An antibody against this site on the DUF1905 domain-containing protein, from an unclassified Cryobacterium, has to satisfy two kinds of chemistry at once. The largely helical surface sets nonpolar patches beside charged side chains, which need partners if they are to give up their water.

Target sequence: MPRFTTNLLQNGNNVGIVIPDAVVAELGGGDAVEVTIVRDDEPREVEVPPTLALALAEDSDATAAWNRLSYSRRKEYARAIADAKGDDTRARRVGKTIADLRGVS

Starting antibody Fv: VH: EVQLQQSGVELVRAGSSVKMSCKASGYTVTLLGMNWVKQRPGQGLEWIGYNFGLLDFTTYNEKFKGKTTLTVDKSSNTAYMQLRSLTSEDSAVYFCAREFERKPETDEDYWGQGTTLTVSS VL: DIQMTQIPSSLSASLGDRVSISCRASQDVKYDLNWYQQKPDGTIKLLIYFGDFLLSGVPSRFSGSGSGTDYSLTISNLEQEDIATYFCQQDDDSPATFGGGTKLEIK

In silico complex, binder last:
Amino acid sequence: MPRFTTNLLQNGNNVGIVIPDAVVAELGGGDAVEVTIVRDDEPREVEVPPTLALALAEDSDATAAWNRLSYSRRKEYARAIADAKGDDTRARRVGKTIADLRGVS
Amino acid sequence: EVQLQQSGVELVRAGSSVKMSCKASGYTVTLLGMNWVKQRPGQGLEWIGYNFGLLDFTTYNEKFKGKTTLTVDKSSNTAYMQLRSLTSEDSAVYFCAREFERKPETDEDYWGQGTTLTVSS
Amino acid sequence: DIQMTQIPSSLSASLGDRVSISCRASQDVKYDLNWYQQKPDGTIKLLIYFGDFLLSGVPSRFSGSGSGTDYSLTISNLEQEDIATYFCQQDDDSPATFGGGTKLEIK
């Protein structure tokens, strides 16, 4: 049974979800499927990587955008920064994160 | 309106140094990272390095360590690249390019127009 | 460093054609793959980021696809303005690296 977490998307008067390609491939074609959707209500804090925390402290617009992100989006950014193999890659990922945050603010 | 205006054509002798500028307008140069890219005539693009002034970070492609220095001056809102010990292999067009910023109506990227460097013997 | 192999190095096609350009990385770049266009006058702009997201204002006849190590840029219904050199670039791991470029000409 495939399982994934995603955000609800609004497109005009319609609301939906995007099903990952891997899940589509696992289900195969043809027949109707049963879908169970459960709100992910668990309040969670994301440990902000130190380098990102420094950048956010210097950029109030980026900080405001960061605080408006869903838990899953904050977790994705934080994981990508934490998983960087070296300081150069980490700095680049922080820079891209800040640019994304400023672009949506 | 965001713009990156690069300094003009440079004709310099081998063995000397040159410092190029990339003046930002429409945003504060330290808030977003700046990439530098080299293109030799008729050839592809090479990433030189990256400076993120907000964090005082500079990263270099290993190929360009020792050859280049990337800096930013917040008071003049300008990014700089210095090349030292110039040889004919350094003759190229050099671009500055700001970190891409996603926006709902316009996803915009900004590249400078390029600085042409010619190194003579 | 991640090596980027871009094929073909040059490409000649007719107006209205559909063409594809291949970009292969020496390791998984996790969709952090961009496509750039350099016009004959030397100006460079980003077309596609993160594998398949088009920038605003880029014609929908441009599309990106791929995953892992293998990515493609497809241009449908070629127009005269598409004469350019196209570069892929990974930005997953420092240093960022470019493919060798594909020069597109219209016959």

All structures here are computer models, and every binding outcome is a prediction from scoring them, not a measurement. Residues are numbered sequentially along each chain.

At the start, heavy-chain CDR-H2 lays nonpolar side chains against target Leu54, Ala55, Ala91, Val94 and Ile98. Light-chain aspartates pair with target Arg92, Arg93 and Lys96, while CDR-H3 reaches toward the target's C-terminus.

## Candidate 1

Heavy-chain F57P, F100Y and K103R together rank far worse than the start. No reliable pose emerges. Proline may distort CDR-H2 and forfeit the packing of heavy-chain Phe57 on target Ala91, but its effect is not isolated.

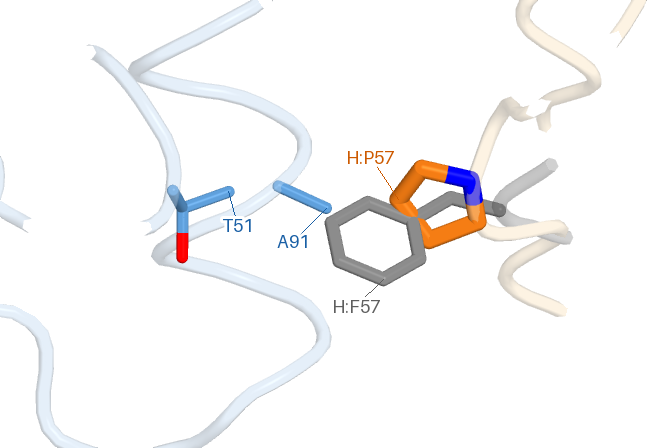
Heavy-chain F57P, overlaid on the earlier pose near target Thr51 and Ala91, with the old side chain gray, the new one orange and target residues blue. Throughout, dashed lines are the polar contacts of just the one model drawn; the text counts only contacts that most of the models share.

## Candidate 2

With heavy-chain E101Q and D109T, computed binding goes up, and both changes enter the working design. Heavy-chain Glu101 forms a salt bridge with target Arg102; glutamine instead hydrogen-bonds to the backbone of target Ala99. An amide can donate to the carbonyls exposed where a helix ends, which plausibly repays the lost charge pair. Heavy-chain position 109 has no steady contact either way.

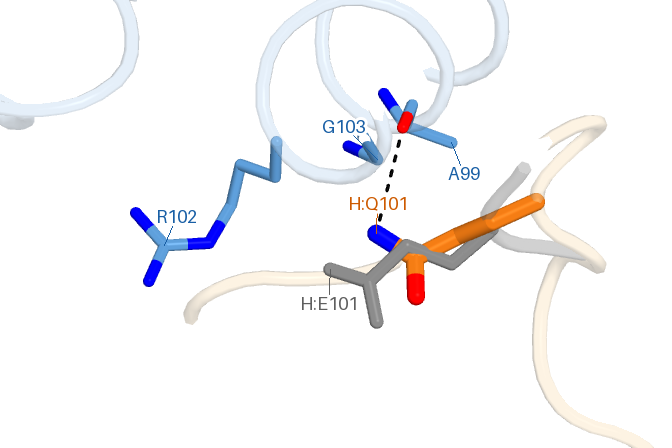
Heavy-chain E101Q beside target Ala99, Arg102 and Gly103.

## Candidate 3

Heavy-chain D107S with light-chain D92Y and S94T is predicted to stabilize the complex, and all three are kept. Light-chain Thr94 retains serine's contacts and adds hydrogen bonds to target Thr89 and Arg92, perhaps because branching orients its hydroxyl. Light-chain Tyr92 gives up a salt bridge to target Arg93 but keeps the backbone hydrogen bond. Heavy-chain position 107 stays out of steady contact.

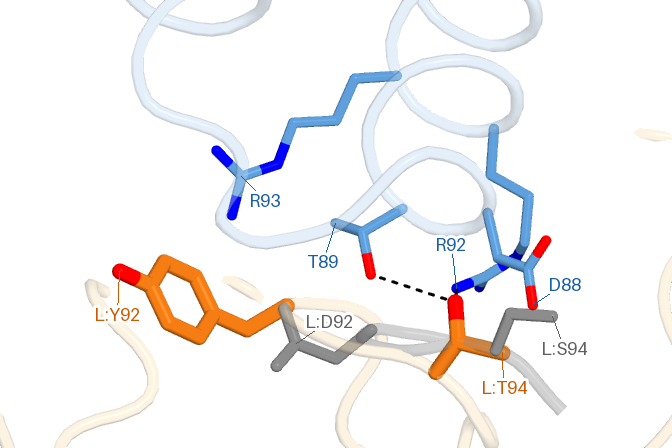
Light-chain S94T and D92Y with target Asp88, Thr89, Arg92 and Arg93.

## Candidate 4

Heavy-chain L31F and L32F with light-chain G51A rank better and are carried forward. The larger rings reach more surface: heavy-chain Phe31 adds target Asp59 to its contact with Arg102, and heavy-chain Phe32 covers target Arg102 as well as Ala99. CDR-H3 also gains hydrogen bonds to target Lys96, Arg102 and Ser105, suggesting better seating of that loop. Light-chain Ala51 makes no lasting contact.

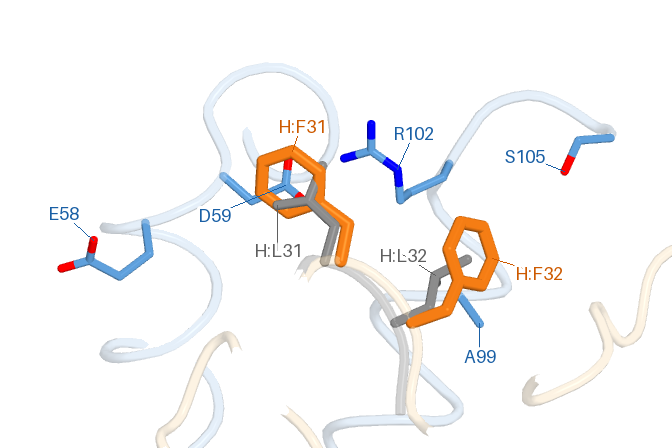
Heavy-chain L31F and L32F with target Asp59, Ala99 and Arg102.

## Candidate 5

Computed binding goes down with heavy-chain L54I and E108S plus light-chain A96K. The isoleucine keeps leucine's contacts and adds target Asp59, while the serine loses only a glancing touch. The likelier cost is the lysine, whose positive charge presses against target Arg92.

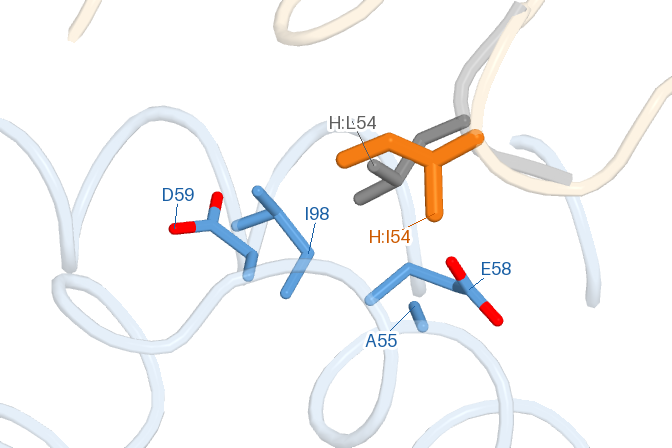
Heavy-chain L54I near target Ala55, Glu58 and Asp59, with the old binder overlaid on the new pose.

## Candidate 6

Heavy-chain F52Y and T59R with light-chain D93T are far inferior by the score. Without a dependable pose, only the old contacts offer clues. Heavy-chain Phe52 lies against target Gly95 and Ile98, where a hydroxyl may lack room or a partner. Heavy-chain Thr59 hydrogen-bonds to target Asp88 and touches Arg92, which could repel another arginine.

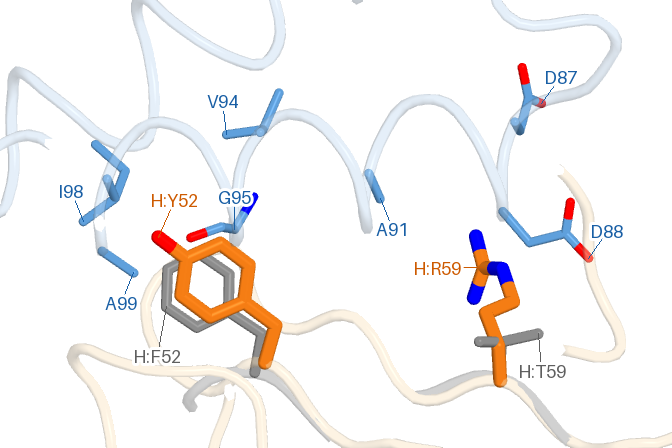
Heavy-chain F52Y and T59R, overlaid on the earlier pose near target Asp88, Gly95 and Ile98.

## Candidate 7

Heavy-chain T106G with light-chain T94D and A96V is predicted to destabilize the complex. The aspartate gains a salt bridge to target Arg92, but the pose shifts. Heavy-chain Phe31, Phe32 and Leu54 each lose packing, and heavy-chain Arg102 approaches the like charge of target Arg93. These costs appear to outweigh the new pair.

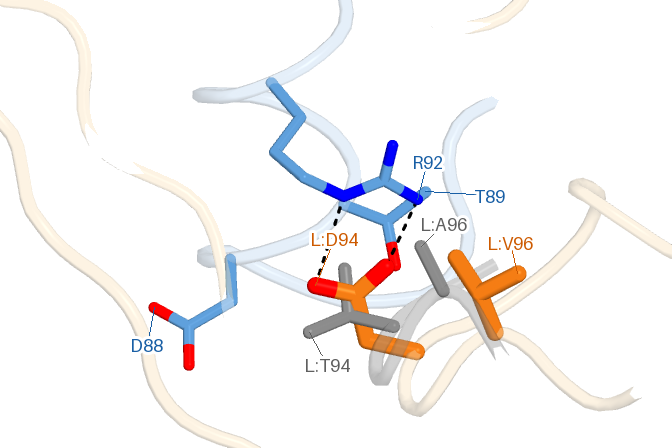
Light-chain T94D and A96V with target Asp88, Thr89 and Arg92.

## Candidate 8

Heavy-chain F31Y, L55Y and R98T send computed binding sharply down. The model gives no trustworthy placement. Tyrosine may be too bulky or polar for the patch of target Leu54, Ala55 and Val94 that holds heavy-chain Leu55, and threonine is probably too short to keep arginine's hydrogen bond to target Ser105.

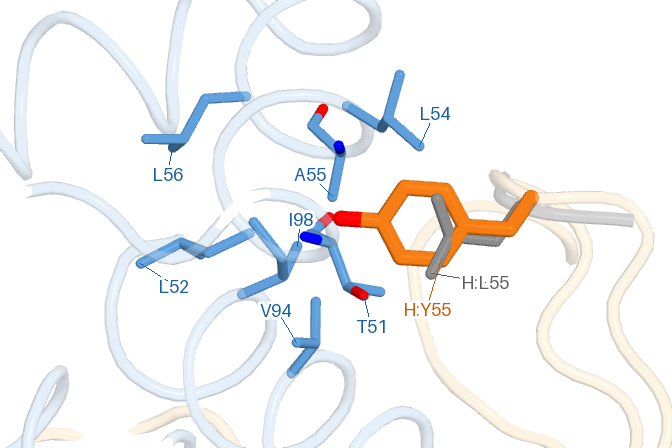
Heavy-chain L55Y, overlaid on the earlier pose near target Leu54, Ala55 and Val94.

## Candidate 9

Heavy-chain E99I, Q101F and K103Y rank far worse. In the working design, all three side chains hydrogen-bond to the target backbone between Lys96 and Ser105. With more hydrophobic replacements, the antibody adopts a different pose, near target Asn14 and Tyr77. The polar network therefore seems to help locate CDR-H3.

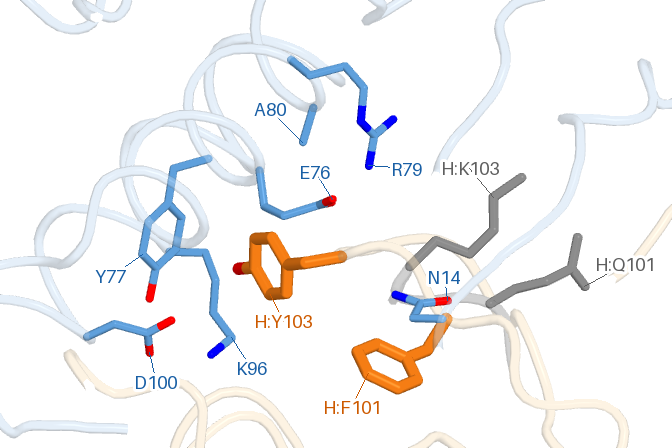
Heavy-chain Q101F and K103Y near target Asn14, Glu76 and Tyr77, with the old binder overlaid on the new pose.

## Candidate 10

Heavy-chain T30K and F100L with light-chain T94D are inferior by the score. Neither heavy-chain position has much target contact. The aspartate again pairs with target Arg92, but threonine's side-chain hydrogen bond to target Thr89 disappears, as do several made by CDR-H3. In neither combination does this salt bridge bring a net gain.

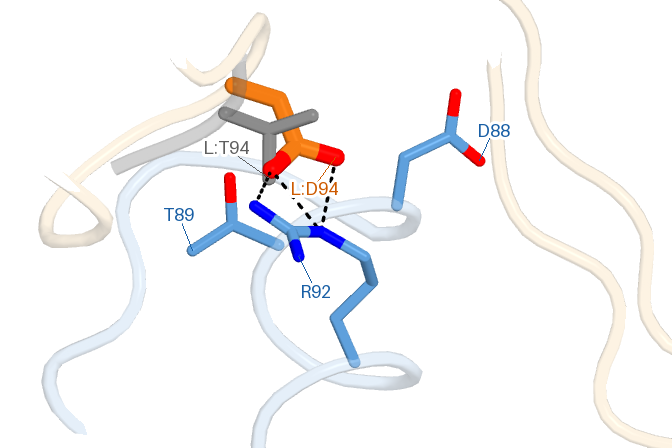
Light-chain T94D beside target Asp88, Thr89 and Arg92.

## Candidate 11

Heavy-chain F32W and Y110A with light-chain T94L are predicted to destabilize the complex greatly. Tryptophan keeps phenylalanine's packing partners. Alanine, however, loses tyrosine's packing and hydrogen bond at target Ser105, and leucine has no hydroxyl for target Thr89 and Arg92. Lost polar contacts on both chains are a plausible cause.

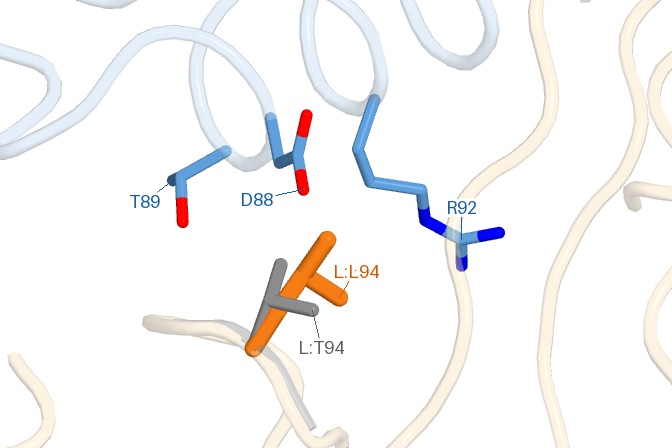
Light-chain T94L near target Asp88, Thr89 and Arg92, with the old binder overlaid on the new pose.

## Candidate 12

Computed binding falls steeply with heavy-chain L55F and E99T. The pose is uncertain. Phenylalanine is nonpolar, so any trouble at the patch around target Val94 would point to size or shape. The short threonine may also lose glutamate's hydrogen bond to the backbone of target Lys96.

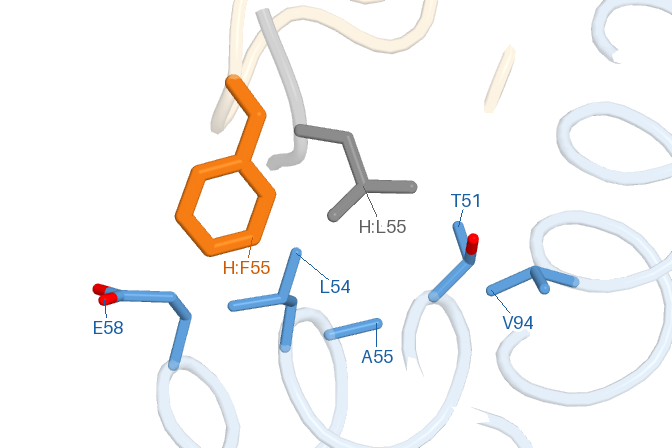
Heavy-chain L55F, overlaid on the earlier pose near target Leu54, Ala55 and Val94.

## Candidate 13

Heavy-chain L54M and L55K with light-chain T94Y rank far worse. No convincing complex is modelled. Lysine would bring charge onto the nonpolar patch around target Val94, and tyrosine may crowd target Asp88, Thr89 and Arg92, where the compact threonine fits.

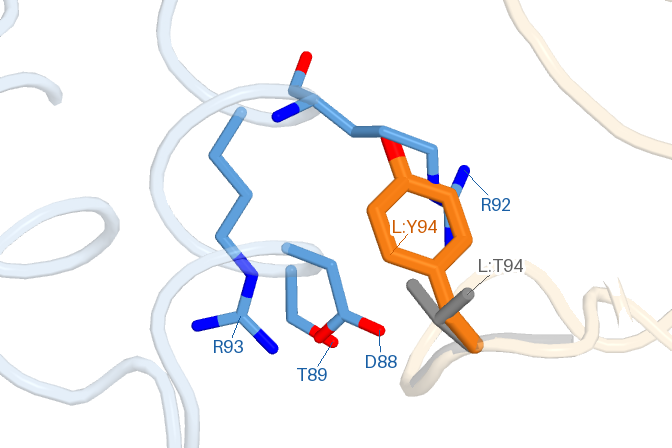
Light-chain T94Y, overlaid on the earlier pose near target Asp88, Thr89 and Arg92.

## Candidate 14

Heavy-chain F31L and F32L with light-chain Y92F lower computed binding. Restoring the leucines removes the extra packing and CDR-H3 hydrogen bonds gained in candidate 4. Light-chain Phe92 keeps its backbone bond to target Arg93, so the missing heavy-chain rings are the likelier explanation.

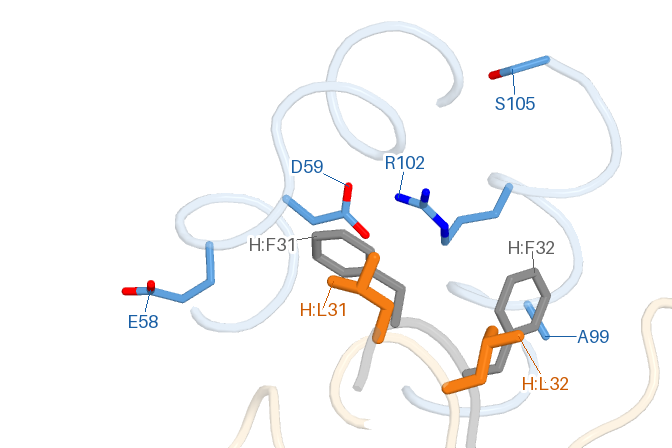
Heavy-chain F31L and F32L with target Asp59, Ala99 and Arg102.

## Candidate 15

The combination of heavy-chain F32Q, R98K and Q101L is far inferior by the score. Leucine still touches target Ala99 but cannot reproduce the amide's hydrogen bonds to the backbone. Heavy-chain Gln32 loses target Arg102, and heavy-chain Lys98 loses target Ser105. All three changes thus remove contacts from the same terminal segment.

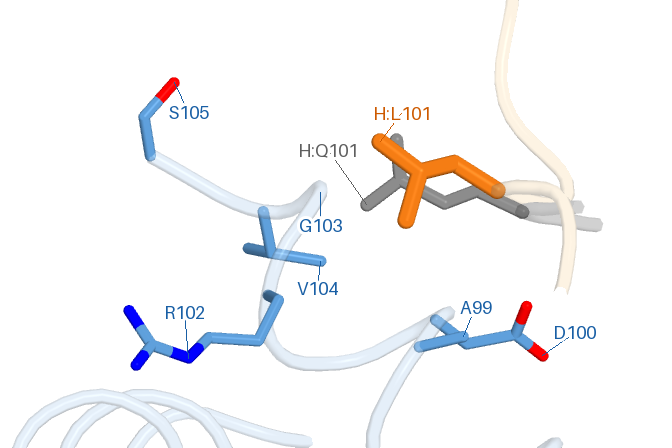
Heavy-chain Q101L beside target Ala99, Arg102, Gly103 and Ser105.

## Candidate 16

Heavy-chain T30K and F32Y with light-chain T94S rank about the same, and the working design stays as it is. Tyrosine preserves the ring contacts with target Ala99 and Arg102, serine still hydrogen-bonds to target Arg92, and lysine has no steady contact. Some light-chain contacts lapse, with little apparent net cost.

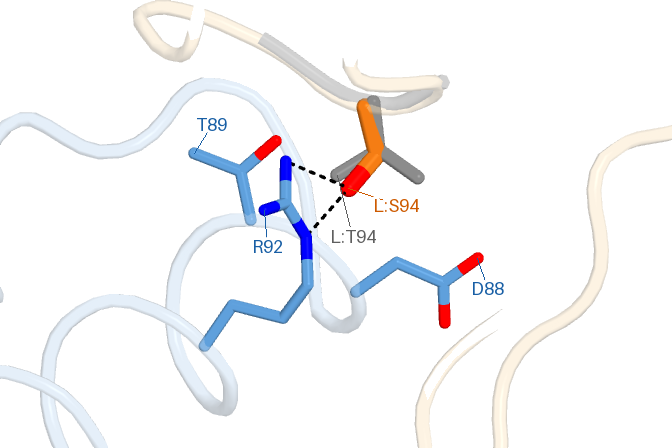
Light-chain T94S near target Asp88, Thr89 and Arg92, with the old binder overlaid on the new pose.

## Candidate 17

Heavy-chain F32L and Q101E with light-chain T94S are predicted to destabilize the complex severely. Glutamate merely rests against target Gly103, without glutamine's hydrogen bonds. Leucine retains packing, while serine here loses the bond to target Arg92. Since those two changes also occur in candidates with milder outcomes, loss of the amide is the leading suspect.

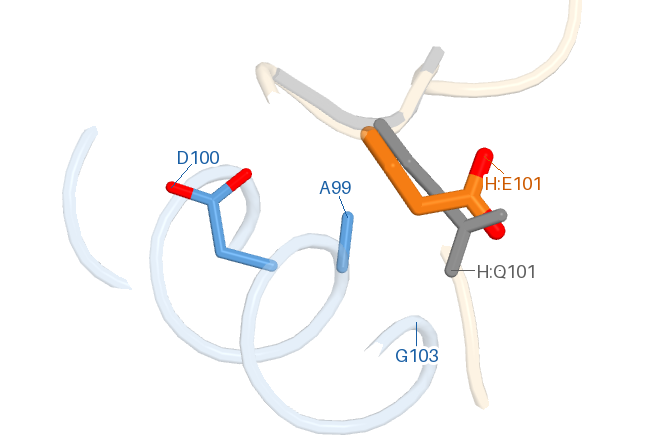
Heavy-chain Q101E near target Ala99, Asp100 and Gly103, with the old binder overlaid on the new pose.

## What the target favors

Candidate 4 is the best design overall, ranking far better than the start with a confidently modelled interface. It carries heavy-chain L31F, L32F, E101Q, D107S and D109T, and light-chain G51A, D92Y and S94T.

Final sequence: VH: EVQLQQSGVELVRAGSSVKMSCKASGYTVTFFGMNWVKQRPGQGLEWIGYNFGLLDFTTYNEKFKGKTTLTVDKSSNTAYMQLRSLTSEDSAVYFCAREFQRKPETSETYWGQGTTLTVSS VL: DIQMTQIPSSLSASLGDRVSISCRASQDVKYDLNWYQQKPDGTIKLLIYFADFLLSGVPSRFSGSGSGTDYSLTISNLEQEDIATYFCQQDYDTPATFGGGTKLEIK

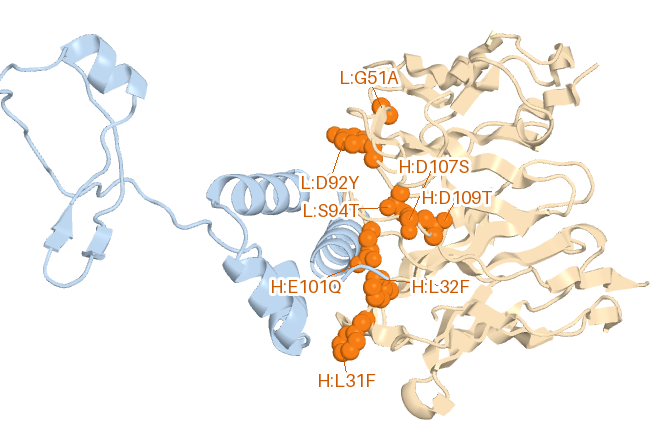
The final complex, with the target pale blue, the binder pale orange and side chains that differ from the start as orange spheres.

Because the changes come in groups, each positional preference is an inference. At the target's C-terminal end, the predictions favor aromatic rings at heavy-chain positions 31 and 32 and an amide at heavy-chain 101 that bonds to exposed backbone, supported by heavy-chain Arg98, Glu99, Lys103 and Tyr110. Along the helices, they favor keeping heavy-chain Phe52, Leu55 and Phe57 on the nonpolar surface. Around target Arg92, they favor a small hydroxyl side chain at light-chain 94, with light-chain Asp91 supplying the countercharge.

The predictions argue against rings or charge at heavy-chain 55, bulky residues at light-chain 94, positive charge beside target Arg92, and salt bridges gained at the expense of existing hydrogen bonds and packing.